Designing a Minibinder for a Streptomyces SMI1/KNR4 Family Protein

The starting design is an 86-residue minibinder that rests two helices and their connecting loop against its target, an SMI1/KNR4 family protein from Streptomyces.

Target: MTDDELLLAVRAHVAGRGLPGPASVQDVAAFEQMVGHPMPDLLKSLYLEVANGGFGPKKTLSLTDTGNWFSDRADLTMAYHDFTTDPDHQLPPGIVPLMDRGCAMWALIDFRTADGQMWDWDPNLCCLPHALAPLEQSLAQWLADWLHDVMPDGPYPHRELSSRDCPDR

Starting design: PPADRTPEEREEARALAARMRRAAEILGRKLQRRVRRRYGGAAALAEEIELFREYYEYHIRARGLPELFPLLDDLVAALERRFLGR

Structure prediction before any mutation:
């Protein structure tokens, strides 16, 4: 599925759900400046052409605060700031929280990659450097799996949870 | 608990216990943020606590560490008292 076909499919899928209206190019530019990397083109198109959040599994965060929050954080700005500046989280710069999975776990998108490499983040692990694991998906593949109803629901990741994966603990 | 845990099994139990305590603290901050922002009602708070319980029940069973169920019960009860008034 091409990015253009995927964009149309996401738009059709969320039509009539009352999602927030699209974000502005100014808001995209401001967030790119905060992160220090360009927003992956597909994600940018989704915010500008489909909705200011609420697409994807368990509803992705809004780019800016619409007053209708899809998590305990209003938007990408609040989530990124909180997780990159809080010494208890230490999220590396350039990897952006995109969707709250429950149980304080997150799906994230890597702005350092043009295709939007997806990551899984479980800050509950005893070793923060190992809390972050790459998925075998770009943003496009992650959304395509959602549209084909193969994405896991809820906070039950099938990935093995092990505190022994931390080399220092 | 099963009789005579090996040192490796005791370390695994200790690590999962520490993980559960940290996860309960992180969840408590998340639920407090929901309360401060008036986002979701008591049902949303209860749903998050139940997801936490179900997640760690699964992992306790998957590792064969049933001695950790009392800790999980205590952590859930503390969250329920704090956020649901139980």
């Amino acid at each position: 599925m091409t990015d253009d076909e995927l964009l149309l499919a996401v738009r059709a899928h969320v039509a009539g759900r009352g999602l927030p209206g699209p974000a502005s190019v100014q808001d995209v530019a401001a967030f790119e400046q905060m992160v220090g990397h360009p927003m992956p083109d597909l994600l940018k198109s989704l915010y500008l052409e489909v909705a200011n959040g609420g697409f994807g599994p368990k509803k992705t965060l809004s780019l800016t605060d619409t007053g209708n929050w899809f998590s305990d954080r209003a938007d990408l700005t609040m989530a990124y700031h909180d997780f990159t500046t809080d010494p208890d989280h230490q999220l590396p710069p350039g990897i952006v929280p995109l969707m709250d999975r429950g149980c304080a776990m997150w799906a994230l998108i890597d702005f350092r990659t043009a295709d939007g490499q997806m990551w899984d983040w479980d800050p509950n692990l005893c070793c923060l450097p190992h809390a972050l694991a790459p998925l075998e998906q770009s943003l496009a593949q992650w959304l395509a799996d959602w549209l084909h109803d193969v994405m896991p629901d809820g906070p039950y990741p099938h990935r093995e949870l092990s505190s022994r994966d931390c080399p220092d603990r | 608990p099963p009789a005579d845990r090996t040192p490796e099994e005791r370390e695994e139990a200790r690590a999962l216990a520490a993980r559960m305590r940290r996860a309960a603290e992180i969840l408590g901050r998340k639920l407090q943020r929901r309360v401060r922002r008036r986002y979701g009602g008591a049902a949303a708070l209860a749903e998050e606590i139940e997801l936490f319980r179900e997640y760690y029940e699964y992992h306790i069973r998957a590792r064969g560490l049933p001695e950790l169920f009392p800790l999980l019960d205590d952590l859930v009860a503390a969250l329920e008292r704090r956020f649901l008034g139980r």

The binder's first helix runs from target L161 and N124 to W69, with its R19, K30 and R33 forming salt bridges to target D122, D100 and D72, respectively. Binder Y39, in the loop, lies against target W69, and the second helix covers target C103, M105 and L161. All structures are computer models, and effects on binding are predicted by scoring them, not measured.

1. What does Y56F do in the binder's second helix? It is predicted to improve binding and is carried forward. The tyrosine grazes target N124 and L161, the phenylalanine only N124. Elsewhere, binder E47 gains a salt bridge to target K58 and binder E48 a hydrogen bond to the target's C103 backbone, while binder R19 loses its salt bridge. Any benefit from dropping the hydroxyl may therefore be indirect.

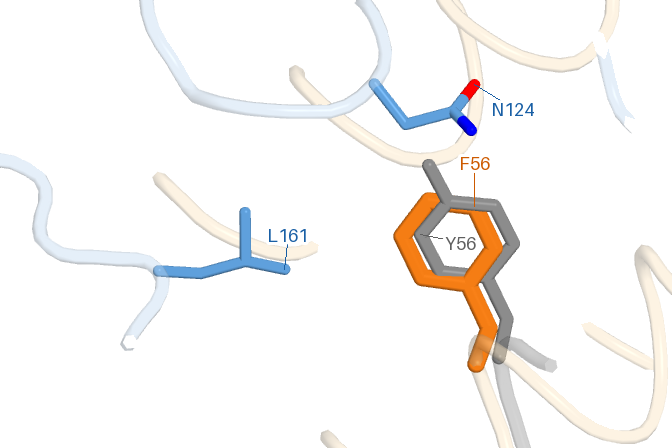
Y56F, with the old side chain in gray, the new one in orange, and target N124 and L161 in blue. In every panel, a dashed line is a polar contact in that particular model; only those that persist from model to model count as bonds in the text.

2. How does R34M fare in the first helix? Predicted affinity rises sharply, and the mutation joins Y56F in the best design so far. The arginine has no consistent partner, whereas methionine rests against target D72. Binder R37 also gains a hydrogen bond to that residue's backbone, and binder I26 reaches target P123. Removing a charge from an arginine-rich stretch may help the helix settle.

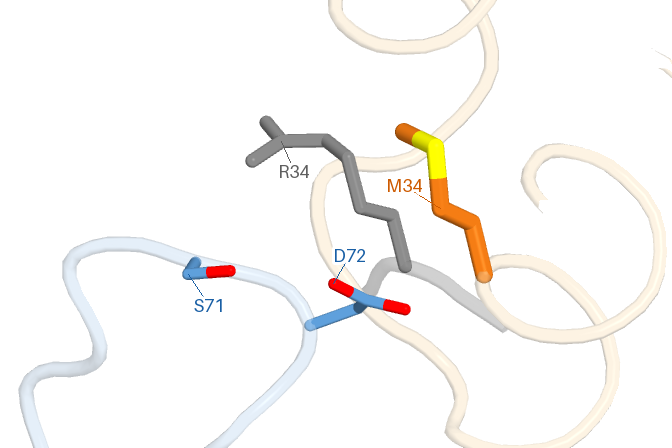
R34M beside target S71 and D72.

3. What follows from Y39I in the loop? The variant is inferior by the score to the best design so far and is set aside. Tyrosine spans target W69, F70, S71 and D72, but isoleucine reaches only W69 and D72. A smaller, branched side chain probably cannot cover this target loop as a flat ring does.

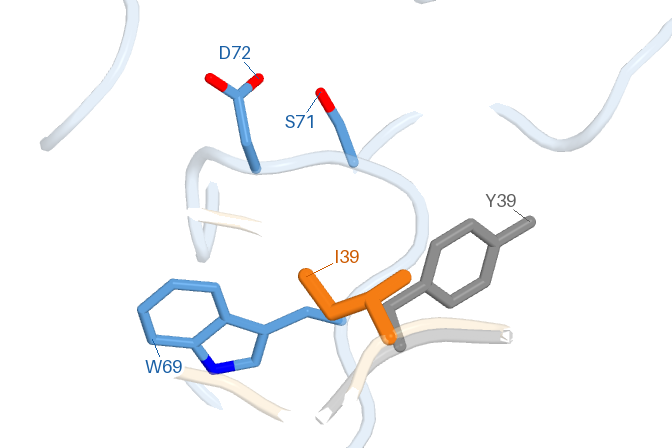
Y39I near target W69, S71 and D72, with the old binder laid onto the new pose.

4. What happens with A23Y in the first helix? It is expected to hurt badly, so alanine stays. Alanine touches target N124, and tyrosine adds contact with target M105 and a hydrogen bond to D122. However, binder E48 and L51 lose their packing against target G102, and binder I26 leaves target P123. The extra bulk seems to displace other parts of the interface.

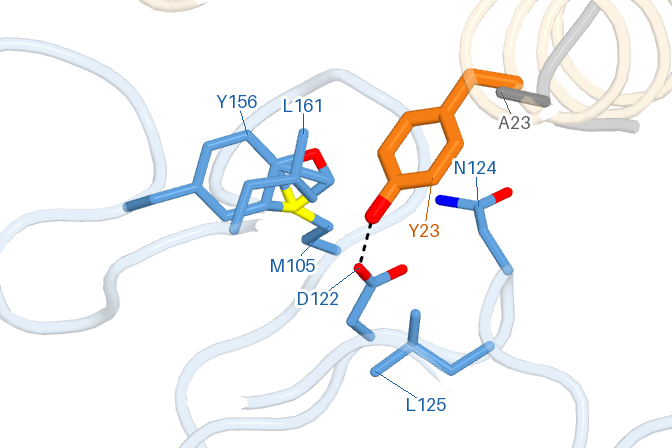
A23Y among target M105, D122 and N124.

5. Where does E48I, in the second helix, leave the design? It is predicted to be strongly deleterious and is dropped. Although near the like charge of target D100, glutamate lies against target G102 and hydrogen-bonds to the C103 backbone. The isoleucine variant cannot be placed reliably, so the loss of that polar anchor is only a plausible cause.

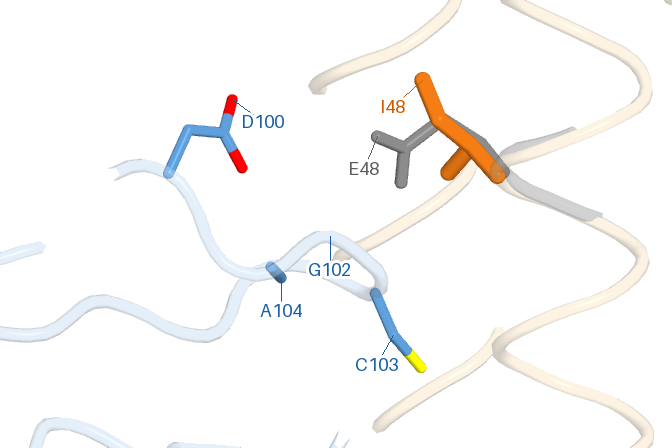
E48I laid onto the earlier design's pose, near target D100, G102 and C103.

6. How about E47P, one position earlier? It is predicted to impair binding and is not kept. Glutamate only brushes target K58, and proline makes no lasting contact. Binder R37 loses its hydrogen bond to target D72, and binder Y39 leaves target F70. Proline's constrained backbone may disturb the helix and the loop leading into it.

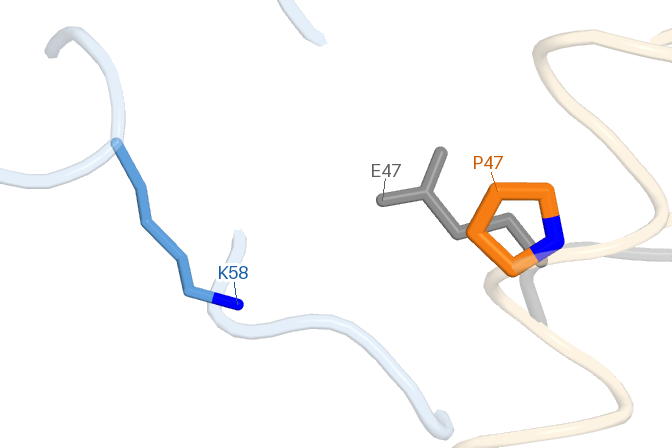
E47P with target K58.

7. What does Y39M bring to the loop? Predicted affinity falls, and tyrosine remains. Methionine keeps target W69, S71 and D72 within reach but misses F70, and nearby binder M34 parts from target D72. A flexible chain appears to be an incomplete substitute for the ring.

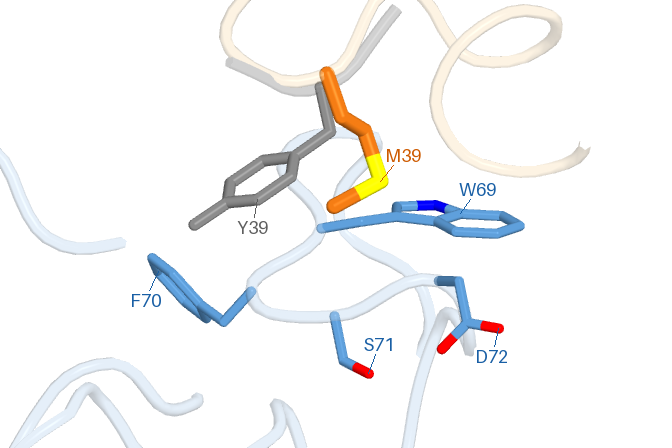
Y39M along target W69, F70, S71 and D72, with the old binder laid onto the new pose.

8. What is the effect of R37W in the first helix? It is predicted to be neutral, leaving the best design so far unchanged. Arginine touches target W69, hydrogen-bonds to the D72 backbone and forms a salt bridge with D82, but sits near the target's positive R73. Tryptophan lies against target W69 and M78. Nonpolar contact and reduced repulsion may offset the lost polar bonds.

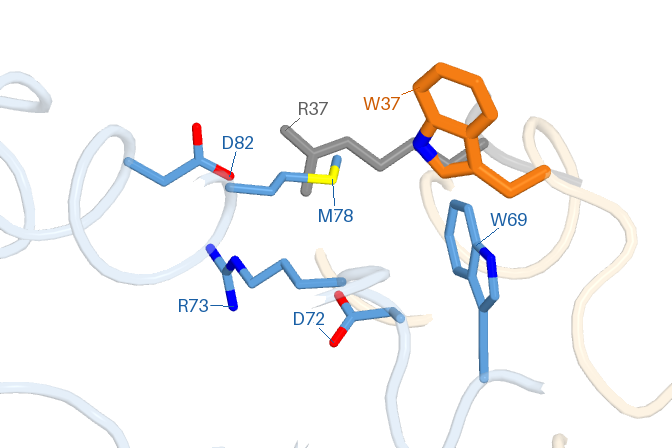
R37W among target W69, D72, R73, M78 and D82.

9. How does K30Y, in the same helix, compare? It is far inferior by the score and is discarded. Lysine forms a salt bridge with target D100, which an uncharged tyrosine cannot do. The variant has no dependable modelled position, so the roles of lost charge and added bulk remain uncertain.

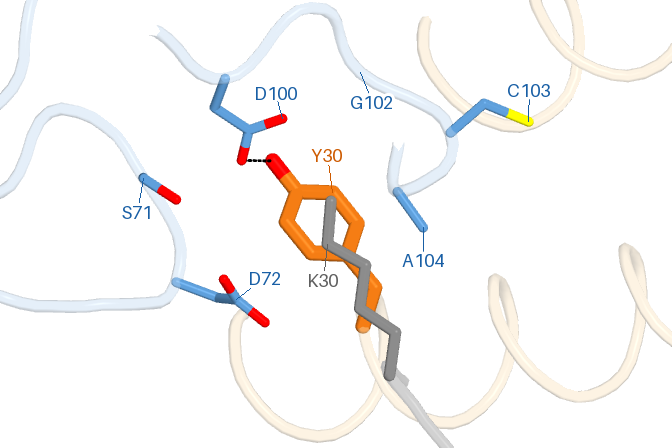
K30Y near target D72, D100 and G102.

10. What comes of R19H in the first helix? Predicted affinity falls steeply, and the mutation is not adopted. Arginine lies along target N124, L125 and C126 and hydrogen-bonds to the L125 backbone. Histidine touches only target L161, which suggests that its short, stiff side chain cannot follow that stretch of backbone.

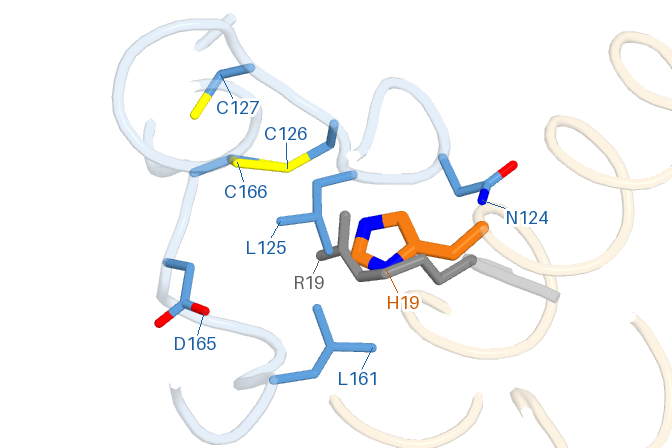
R19H with target N124, L125, C126 and L161.

11. How does the loop respond to Y39L? The mutation is expected to hurt and is left behind. Leucine retains the tyrosine's contacts with target W69 and D72 but gives up F70 and S71. Isoleucine, methionine and leucine all lose target F70, so hydrophobicity alone seems insufficient here.

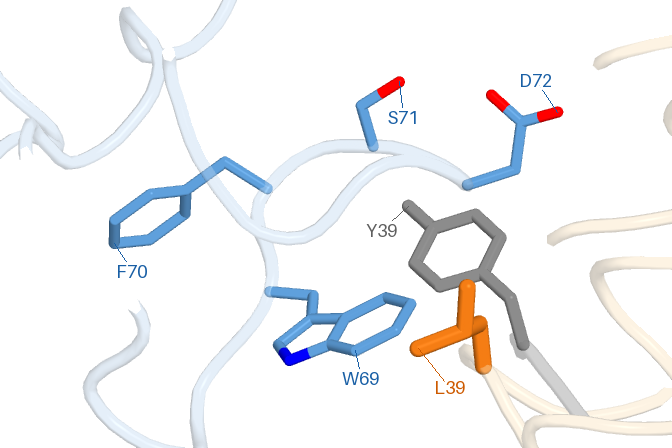
Y39L beside target W69, F70, S71 and D72.

12. What does H59L do in the second helix? It is predicted to impair binding severely, so histidine stays. Histidine skims target L125 and L161, and leucine just reaches target P157. Those faint contacts explain little, but binder Y55, a turn away, loses its packing with target D122, N124 and L125, pointing to an indirect cost.

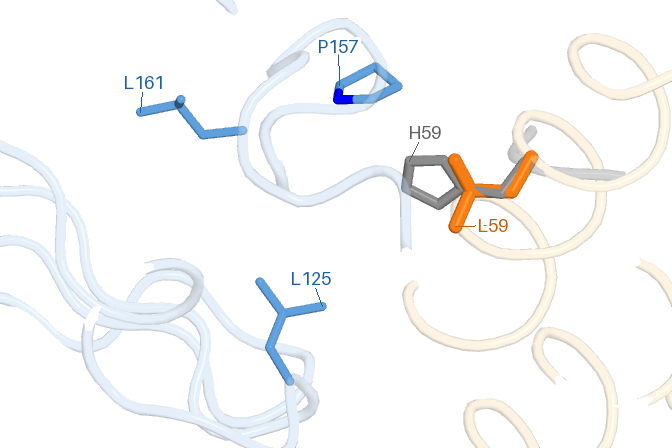
H59L near target L125, P157 and L161.

13. And Y55W, in that helix? It is predicted to be highly deleterious and goes no further. Tyrosine nestles among target M105, D122, N124 and L125, with a hydrogen bond to D122. Tryptophan contacts only target M105 and Y156. The site probably suits both the tyrosine's size and its hydroxyl.

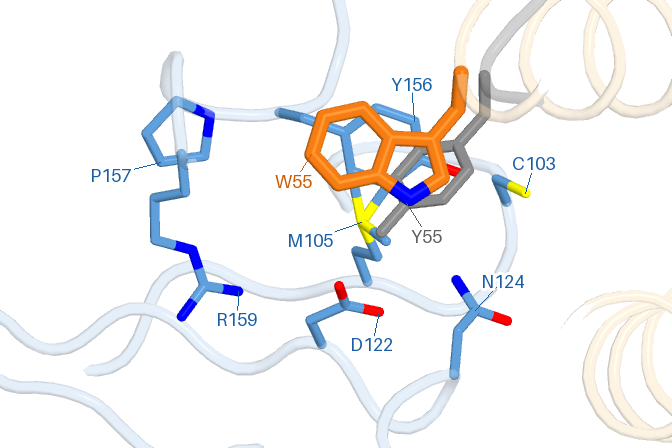
Y55W among target M105, D122, N124 and Y156.

14. How does H59V turn out? It is much inferior by the score and is also set aside. Valine makes firmer contact with target L161 than histidine does, yet binder E48 and L51 slip off target G102, and binder I26 off target P123. As with leucine, replacing the ring with an aliphatic group seems to unsettle contacts elsewhere.

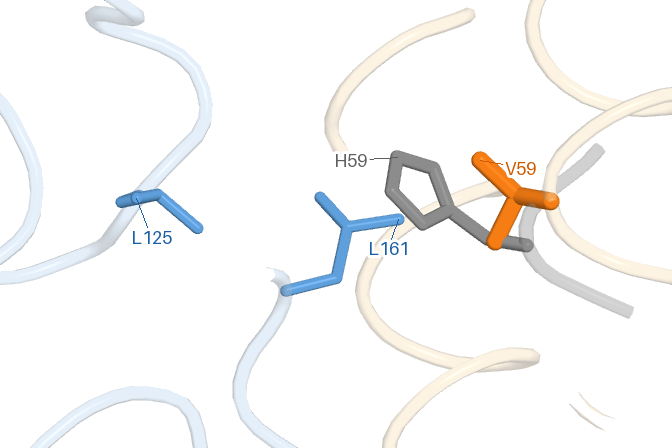
H59V with target L125 and L161.

15. What results from R19Q in the first helix? It is predicted to be beneficial and enters the best design so far. Glutamine keeps the arginine's contacts with target L125 and C126, while the backbone hydrogen bond moves from target L125 to N124. Binder E12, R22 and Y58 gain hydrogen bonds to target S163, the C126 backbone and E160, respectively. Unlike histidine, a flexible amide may hold this loop while letting other residues approach.

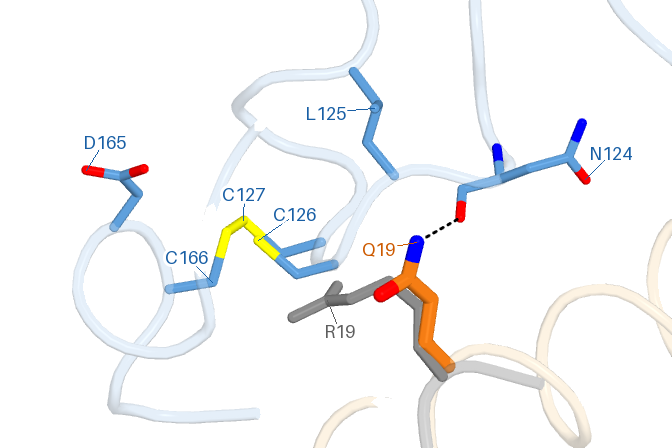
R19Q beside target N124, L125 and C126.

16. How does H59F fare alongside the new glutamine? Predicted affinity is about the same, and histidine is retained. In this background histidine rests against target P157. Phenylalanine does too and adds target E160, while binder Y58 loses its packing there. A flat ring may be what this position needs, although the leucine and valine rounds use an earlier design.

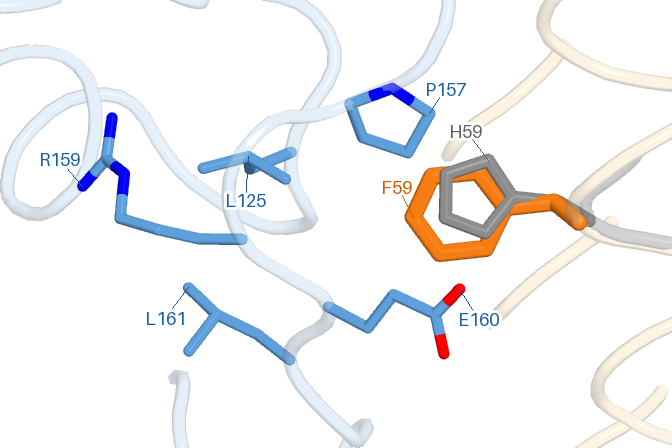
H59F near target P157, E160 and L161.

The best design overall carries Y56F, R34M and R19Q. It is far superior to the start by the score, and its interface is modelled with confidence.

Final design: PPADRTPEEREEARALAAQMRRAAEILGRKLQRMVRRRYGGAAALAEEIELFREYFEYHIRARGLPELFPLLDDLVAALERRFLGR

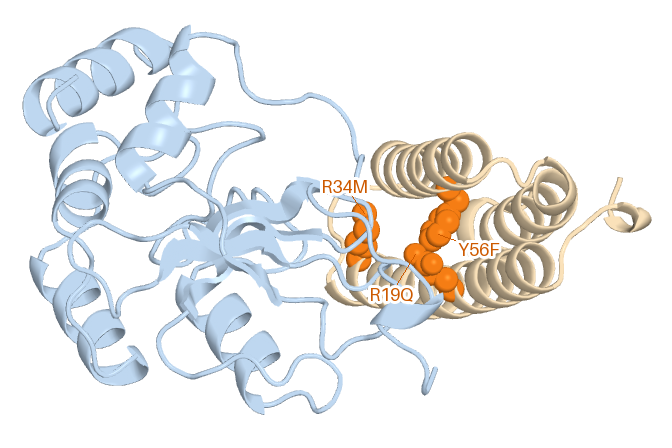
The whole final complex, with the target in pale blue, the binder in pale orange, and side chains that differ from the start as orange spheres.

What does this target want from a binder? Along the first helix, the predictions favor glutamine at 19 to bond with the target's N124 backbone, a small residue at 23, lysine at 30 opposite target D100, and methionine at 34 against target D72. Position 37 accepts arginine or tryptophan. In the loop, they favor tyrosine at 39, spread across target W69 to D72.

On the second helix, they favor glutamate at 48 for the target's C103 backbone, tyrosine at 55 for target D122, phenylalanine at 56, and histidine or phenylalanine at 59. They argue against histidine at 19, tyrosine at 23 or 30, proline at 47, isoleucine at 48, tryptophan at 55, and aliphatic replacements for the rings at 39 and 59.